Sidechain swaps in a nanobody against anti-sigma F factor

The target is anti-sigma F factor from Protochlamydia, possibly a single domain of it: MHKKTFSASLASLHGMLEFIQAYGQKKSIDTFVLNKIILAAEEALVNIIHYGYPEKNGTIEITCEEPGRKPGIRILIKDQGIPFNPVEKAPSGKDYNPEELKVGGYGIYIFVGIMDRVEYRRRDEGNILSLIKYL

The starting binder is a nanobody: QVQLVESGGGLVQAGGSLRLSCAASGFDSDVWRMEWYRQAPGKEREGVALIGLLGHGTRYADSVKGRFTISRDNAKNTVYLQMNSLKPEDTAVYYCNVIPLSDYYPAESYWGQGTQVTVSA

Modelled complex:
Amino acid sequence: MHKKTFSASLASLHGMLEFIQAYGQKKSIDTFVLNKIILAAEEALVNIIHYGYPEKNGTIEITCEEPGRKPGIRILIKDQGIPFNPVEKAPSGKDYNPEELKVGGYGIYIFVGIMDRVEYRRRDEGNILSLIKYL
Amino acid sequence: QVQLVESGGGLVQAGGSLRLSCAASGFDSDVWRMEWYRQAPGKEREGVALIGLLGHGTRYADSVKGRFTISRDNAKNTVYLQMNSLKPEDTAVYYCNVIPLSDYYPAESYWGQGTQVTVSA
């Protein structure tokens, strides 16, 4: 089990992703699978930082662990930001003008399509997002 | 001033290879998400490959998985697309897209002018 606390900011995002990657490598997760898990974690964390911390203050605690008795990875993301469930929220890409092309790539739902379970809870004035991928 | 310079397109026979590059400059930070898209005549622009901050988070369209490889050089702020085993259906204008990490989401993204890839039978 690995746990680390980061500033709730985009400047800390690289460190957050390195932390998750190091855990996955230590657990010998297949490289293609781990690369997708890292992409899913990045999208989830960006959404939490952008929507949960409009004032850019606070911390995010990341825990990487085995998901109970099954092989895999569980990523727990705990923060004290305003209530924000990234599973229920998505920016709409349908109003984008293709000639101007100011929109992102594969959409906000990458982490939902990659992970086997995604769970959100609001407890003790904080958010808990759980991302689980089974092997 | 933000600038994206794409290169590496051209005409190639089926089965051949090309390597596209997109050099990004004028950004305040090294923290970027980098993507490749393509648009064939009369079709909607589609995502081809995406690479995240660490250079290890990647995703590919099913149609190119195993043939194309995205990579980045953060020291040069440059994204690459290695295209192997090219097929006529890969013919399109290929666009680089860079999405800066910002304090406000959705972040404004930046697009290159595109580079033509033509794969002959």

Numbering is sequential along each chain, not by an antibody scheme. The binder's CDR2 lies against helices carrying the target's Leu13, His14, Leu17, Leu39 and Glu42, while CDR3 reaches the target's His50, Tyr51 and Ile108. Arg33 in CDR1 forms a salt bridge with the target's Glu43. However believable, all structures and binding effects here are computed, not measured. Each variant is built on and compared with the incumbent, the best design so far.

1. Will L54T and D103L let the binder engage the target more strongly? Prediction: yes, far more strongly. In CDR2, Leu54 rested on the target's His14 and Leu17. Thr54 keeps both, adds Leu13, and hydrogen-bonds to Glu42 through side chain and backbone, so its small polar shape seems to suit this mixed surface. In CDR3, Asp103 only grazed the target's His50, whereas Leu103 packs against Tyr51. The pose shifts, and neither swap can take sole credit. Both carry forward.

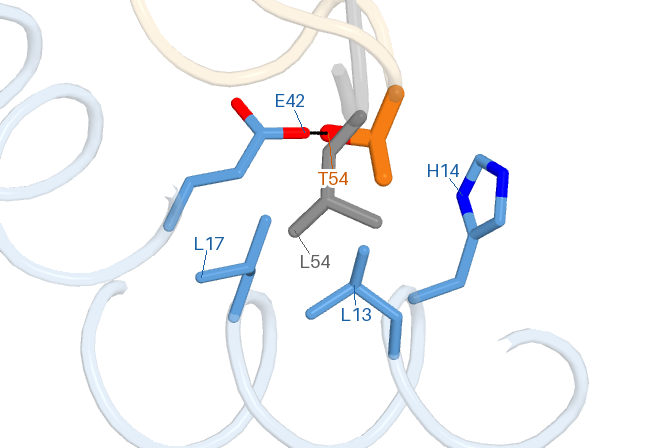
L54T near target Leu13, His14, Leu17 and Glu42, with the old binder laid onto the new pose (old side chain gray, new orange, target blue). The close-ups each come from a single predicted structure, whose polar contacts are dashed; the text counts only contacts that most of the models share.

2. If G52S and T54L were made in CDR2, would you call the result a stronger or weaker binder? Prediction: much weaker. Ser52 gains a hydrogen bond to the target's Glu42, which glycine hardly touched. Leu54, however, loses threonine's side-chain bond to Glu42 and its Leu17 contact. That loss, or crowding at 52, may be responsible.

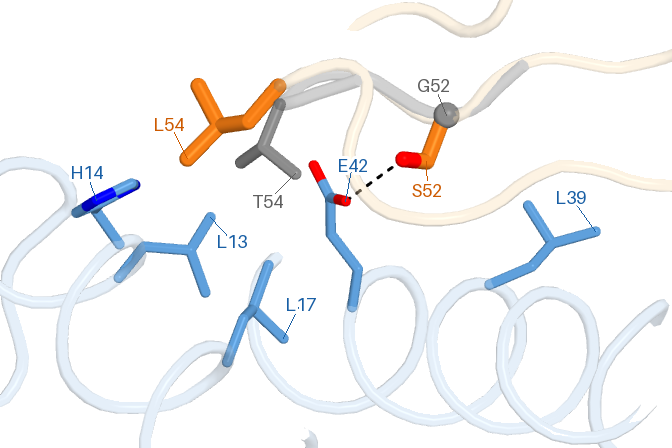
T54L and G52S with target Leu13, His14, Leu17, Leu39 and Glu42.

3. How do T54F and L103E look for binding? Prediction: poor; binding deteriorates. In a shifted pose, Phe54 retains only the target's His14, and Glu103 gives up Tyr51 to brush His50. A bulky ring and a charge apparently replace the previous contacts badly.

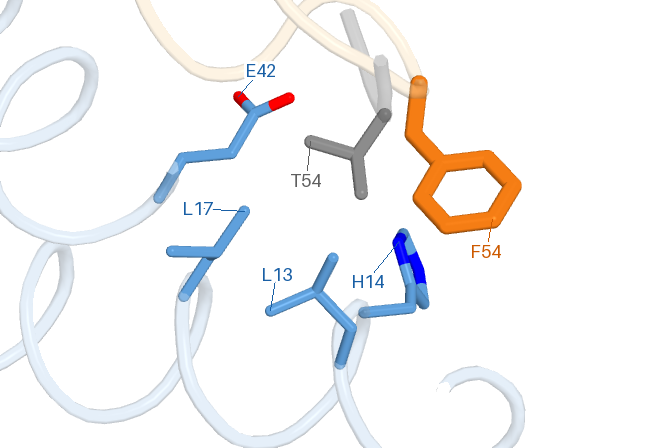
T54F with target Leu13, His14, Leu17 and Glu42.

4. Will L103T and Y104W in CDR3 strengthen the binder's hold? Prediction: no, they weaken it. Thr103 leaves the target's Tyr51 and finds no steady partner. As the pose shifts, Trp104 trades tyrosine's contacts with the target's Phe84 and Lys89 for Asn47, Tyr51 and Ile108. These may not compensate for the missing leucine.

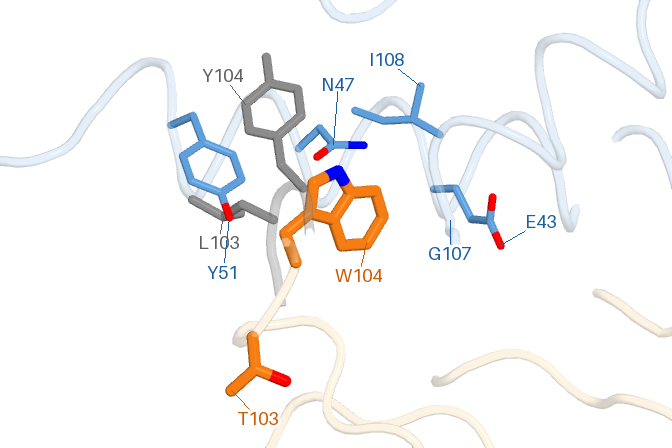
Y104W and L103T near target Asn47, Tyr51 and Ile108, with the old binder laid onto the new pose.

5. With D30N in CDR1 and L53K in CDR2, is the binder stronger or weaker? Prediction: weaker. Asn30 loses a faint contact with the target's Leu10, and Lys53 keeps leucine's backbone bond to Glu42 without forming a salt bridge. The pose moves, but the contacts offer no clear explanation.

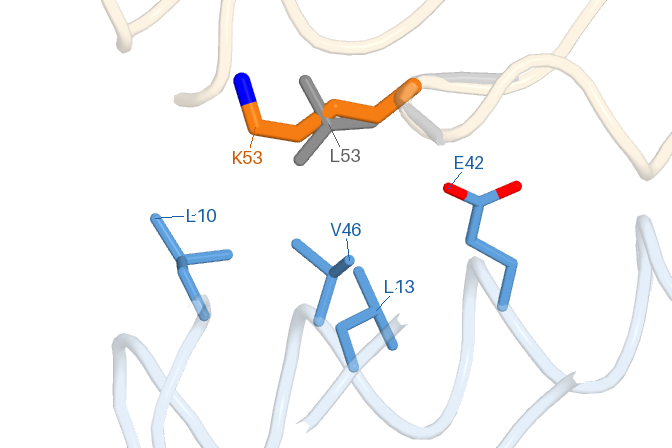
L53K with target Leu10, Leu13, Glu42 and Val46.

6. What is the outlook for binding with L101D and Y104D in CDR3? Prediction: poor; it declines. Leu101 lay against the target's Val46 and His50, while Asp101 sits near the like-charged Glu42. Asp104 drops the target's Phe84 and Lys89 and only skims Tyr51. Repulsion and lost packing are both plausible causes.

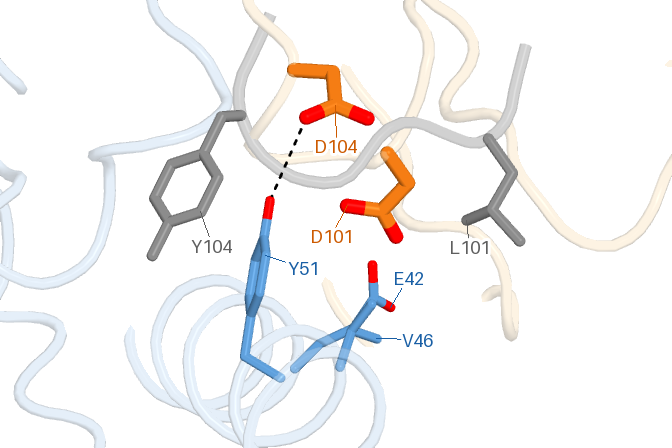
Y104D and L101D near target Glu42, Val46 and Tyr51, with the old binder laid onto the new pose.

7. Will T54R and L103A let the binder engage more strongly? Prediction: no, far less strongly. Arg54 loses threonine's packing and both bonds to the target's Glu42, barely reaching Leu10 and His14. Ala103 still touches the target's Tyr51 and adds a backbone bond to it, which makes position 54 the likelier culprit.

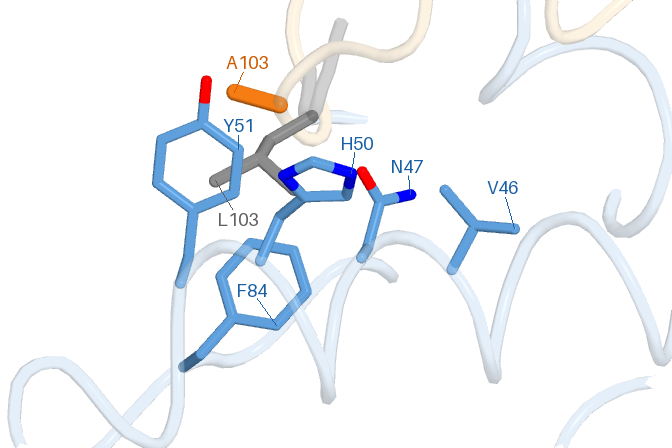
L103A with target Val46, Asn47, His50, Tyr51 and Phe84.

8. Would T54H, with S102N in CDR3, give a stronger or weaker binder? Prediction: weaker. In a shifted pose, His54 keeps the target's Leu13 and the backbone bond to Glu42, but loses His14, Leu17 and the side-chain bond. Asn102, like serine, makes only glancing contact. Polarity alone seems insufficient at 54.

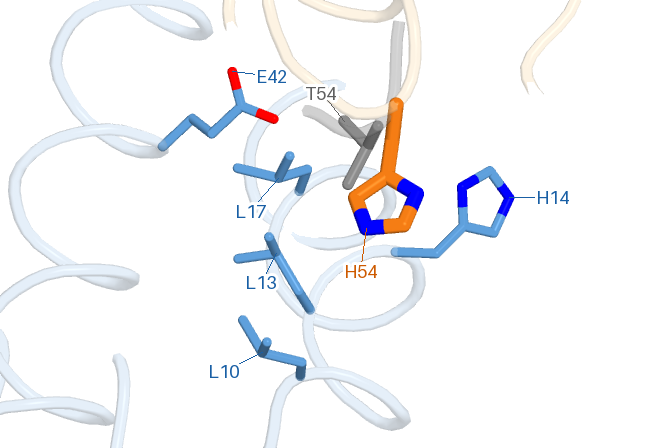
T54H with target Leu10, Leu13, His14, Leu17 and Glu42.

9. How do Y104F and P106T in CDR3 look for binding? Prediction: unremarkable, with binding about unchanged. Phe104 leaves the target's Phe84 and Lys89, and neither residue at 106 has a steady partner. The pose shifts and the binder's Arg33 loses its salt bridge, but its Tyr37 and Arg59 gain contacts that may compensate. The incumbent stays.

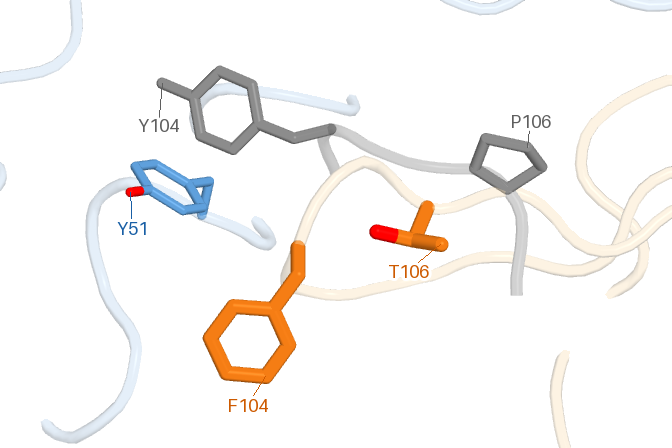
Y104F and P106T with target Tyr51, the old binder laid onto the new pose.

10. Will L50W in CDR2 and S102Y in CDR3 tighten the binder's grip? Prediction: yes, it grips more strongly. Trp50 touches the target's Leu39 less than leucine did. Ser102 merely grazed the target's Asn47, but Tyr102 lays its ring against Val46, His50 and Tyr51. In the shifted pose, the binder's Leu101 gains a backbone bond to Asn47, its Leu103 reaches Ile108, and its Thr58 pairs backbones with Lys36. The ring at 102 looks the likelier contributor, though it is not tested alone. Both swaps carry forward.

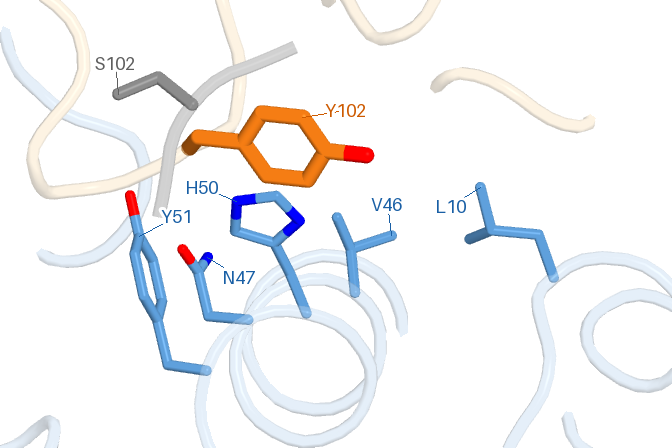
S102Y with target Leu10, Val46, Asn47, His50 and Tyr51.

11. If L53H were made, with I99H in CDR3, would you call the binder stronger or weaker? Prediction: neither; comparable to before. His53 preserves the backbone bond to the target's Glu42. His99 keeps isoleucine's contact with the target's Gly104, adding Tyr106 and a hydrogen bond to the Gly105 backbone. These loop contacts bring no clear predicted gain, and the incumbent stays.

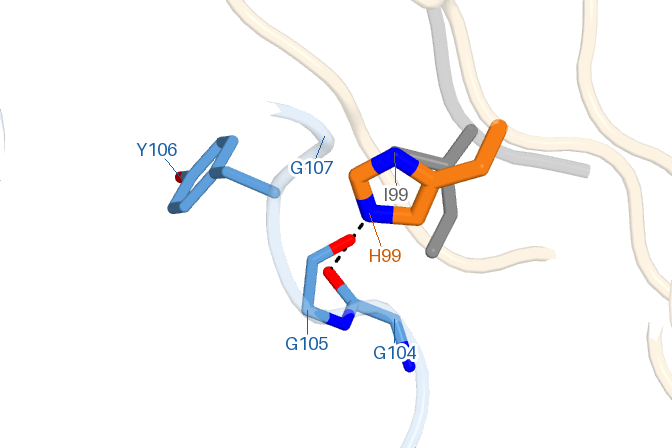
I99H with target Gly104, Gly105, Tyr106 and Gly107.

12. How does binding look with V31L in CDR1 and G52D in CDR2? Prediction: very poor; it deteriorates sharply. The variant has no reliable pose, so its contacts cannot be read. Val31 lay just within reach of the target's Leu10 and Val46, and Gly52 beside Leu39 and Glu42. An aspartate there could crowd the site and repel Glu42.

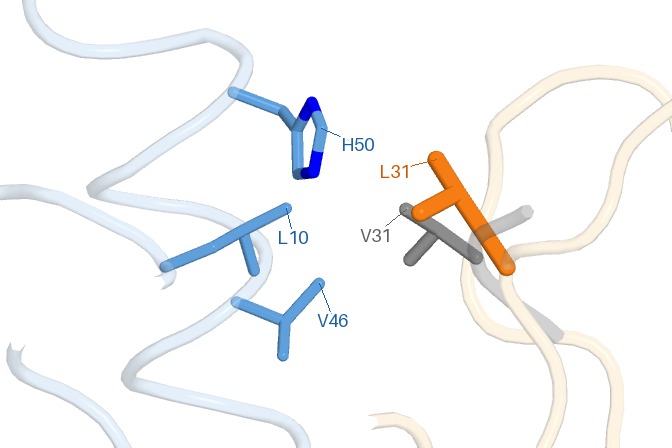
V31L with target Leu10, Val46 and His50.

13. Will L101Q and L103W let the binder engage more strongly? Prediction: no, about as strongly. Gln101 exchanges leucine's contacts with the target's Glu43, Val46 and Asn47 for a hydrogen bond and packing with His50. Trp103 keeps the target's Phe84, Pro86 and Ile108, extends to Tyr109 and Phe111, and bonds to Glu43. Backbone bonds to the target's Asn47 and Tyr51 disappear, perhaps cancelling the extra packing. The incumbent stays.

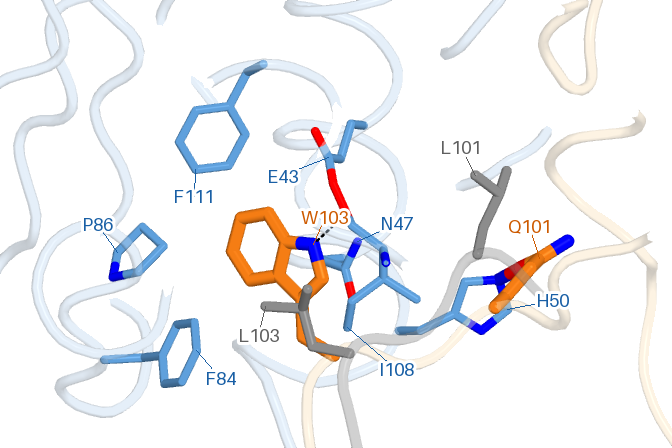
L103W and L101Q with target Glu43, Asn47, His50, Phe84, Pro86, Ile108 and Phe111.

14. Would I51S in CDR2 and Y105W in CDR3 make a stronger or weaker binder? Prediction: weaker. Ser51, like isoleucine, scarcely meets the target's Leu39. Trp105 replaces tyrosine's faint contacts with a backbone bond to the target's Tyr51. The contacts do not explain the result; removing isoleucine may loosen the nanobody's own packing.

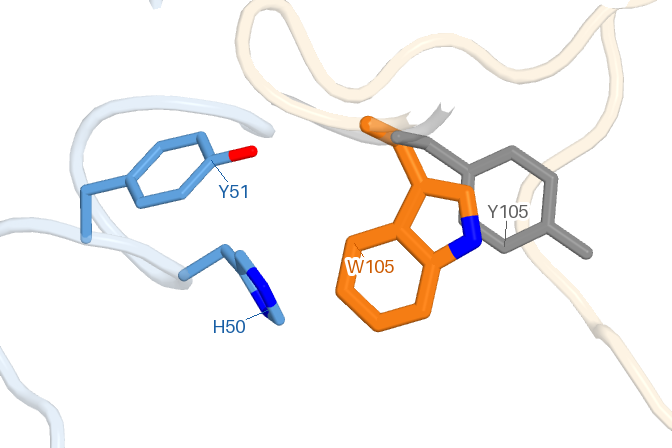
Y105W with target His50 and Tyr51.

15. How do W50H and Y102V look for binding? Prediction: poor; binding falls off. Binder position 50 stays marginal to the interface. Val102 cannot reproduce tyrosine's packing on the target's Val46, His50 and Tyr51. The pose shifts, and the binder's Leu101 and Leu103 lose their backbone bonds to Asn47, suggesting that the ring helps seat CDR3.

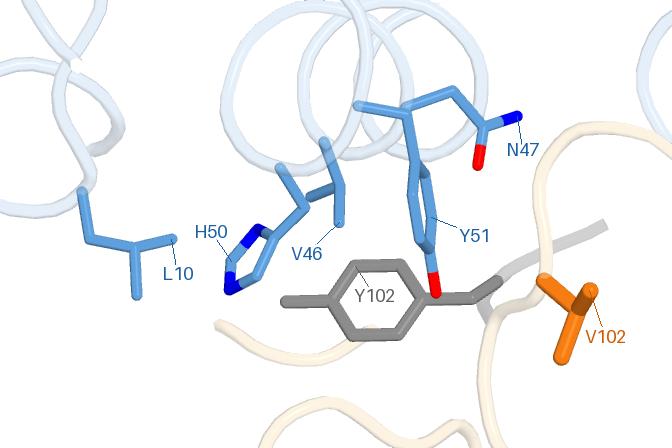
Y102V with target Leu10, Val46, Asn47, His50 and Tyr51.

16. Will V31L and L53V strengthen the binder's hold? Prediction: no, it holds less strongly. Leu31 packs against the target's Leu10 and Val46, which valine only brushed, and Val53 keeps the backbone bond to Glu42. The contacts leave the predicted loss unexplained. V31L does allow a pose here, casting more suspicion on G52D in variant 12.

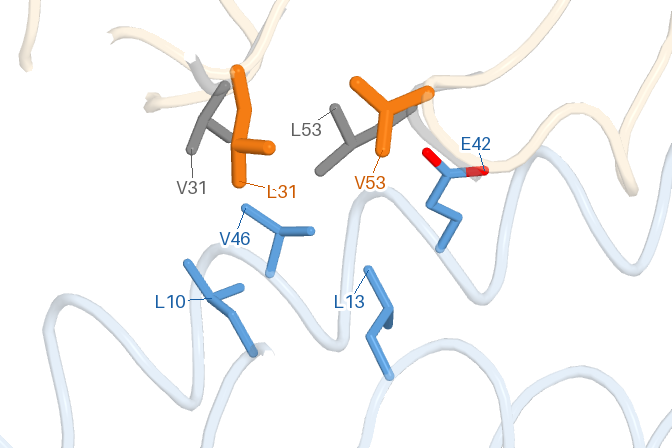
L53V and V31L with target Leu10, Leu13, Glu42 and Val46.

The best design is variant 10, carrying L50W, L54T, S102Y and D103L. It has a confidently modelled interface and is predicted to bind far better than the start: QVQLVESGGGLVQAGGSLRLSCAASGFDSDVWRMEWYRQAPGKEREGVAWIGLTGHGTRYADSVKGRFTISRDNAKNTVYLQMNSLKPEDTAVYYCNVIPLYLYYPAESYWGQGTQVTVSA

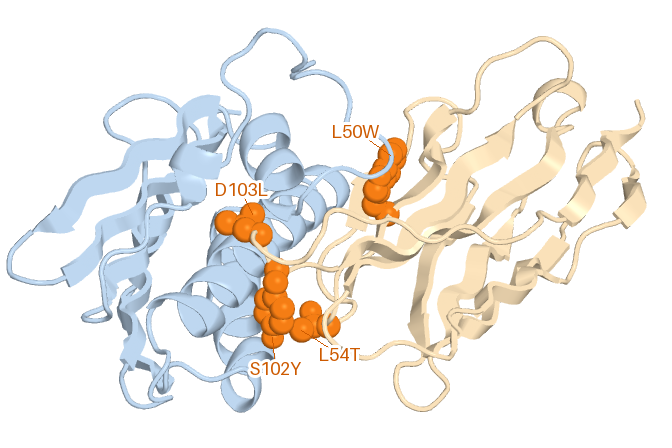
The final complex, target pale blue and binder pale orange, with side chains that differ from the start as orange spheres.

The predictions favor a binder anchored at two places. In CDR2, they favor a small hydroxyl-bearing side chain at 54, where threonine packs among the target's Leu13, His14 and Leu17 and bonds to Glu42, with glycine kept at 52. In CDR3, they favor an aromatic ring at 102 against the target's Val46, His50 and Tyr51, and a sizeable hydrophobic residue at 103 against Phe84, Pro86 and Ile108. The binder's Leu101 and Tyr104 add packing and backbone bonds to the target's Asn47 and Tyr51, and its Arg33 pairs with Glu43.

They disfavor larger residues at 54, small ones at 102 or 103, and acidic ones at 52, 101, 103 or 104, especially near the target's Glu42. Because every variant combines two swaps, these preferences remain inferences, and added contacts alone do not ensure better predicted binding.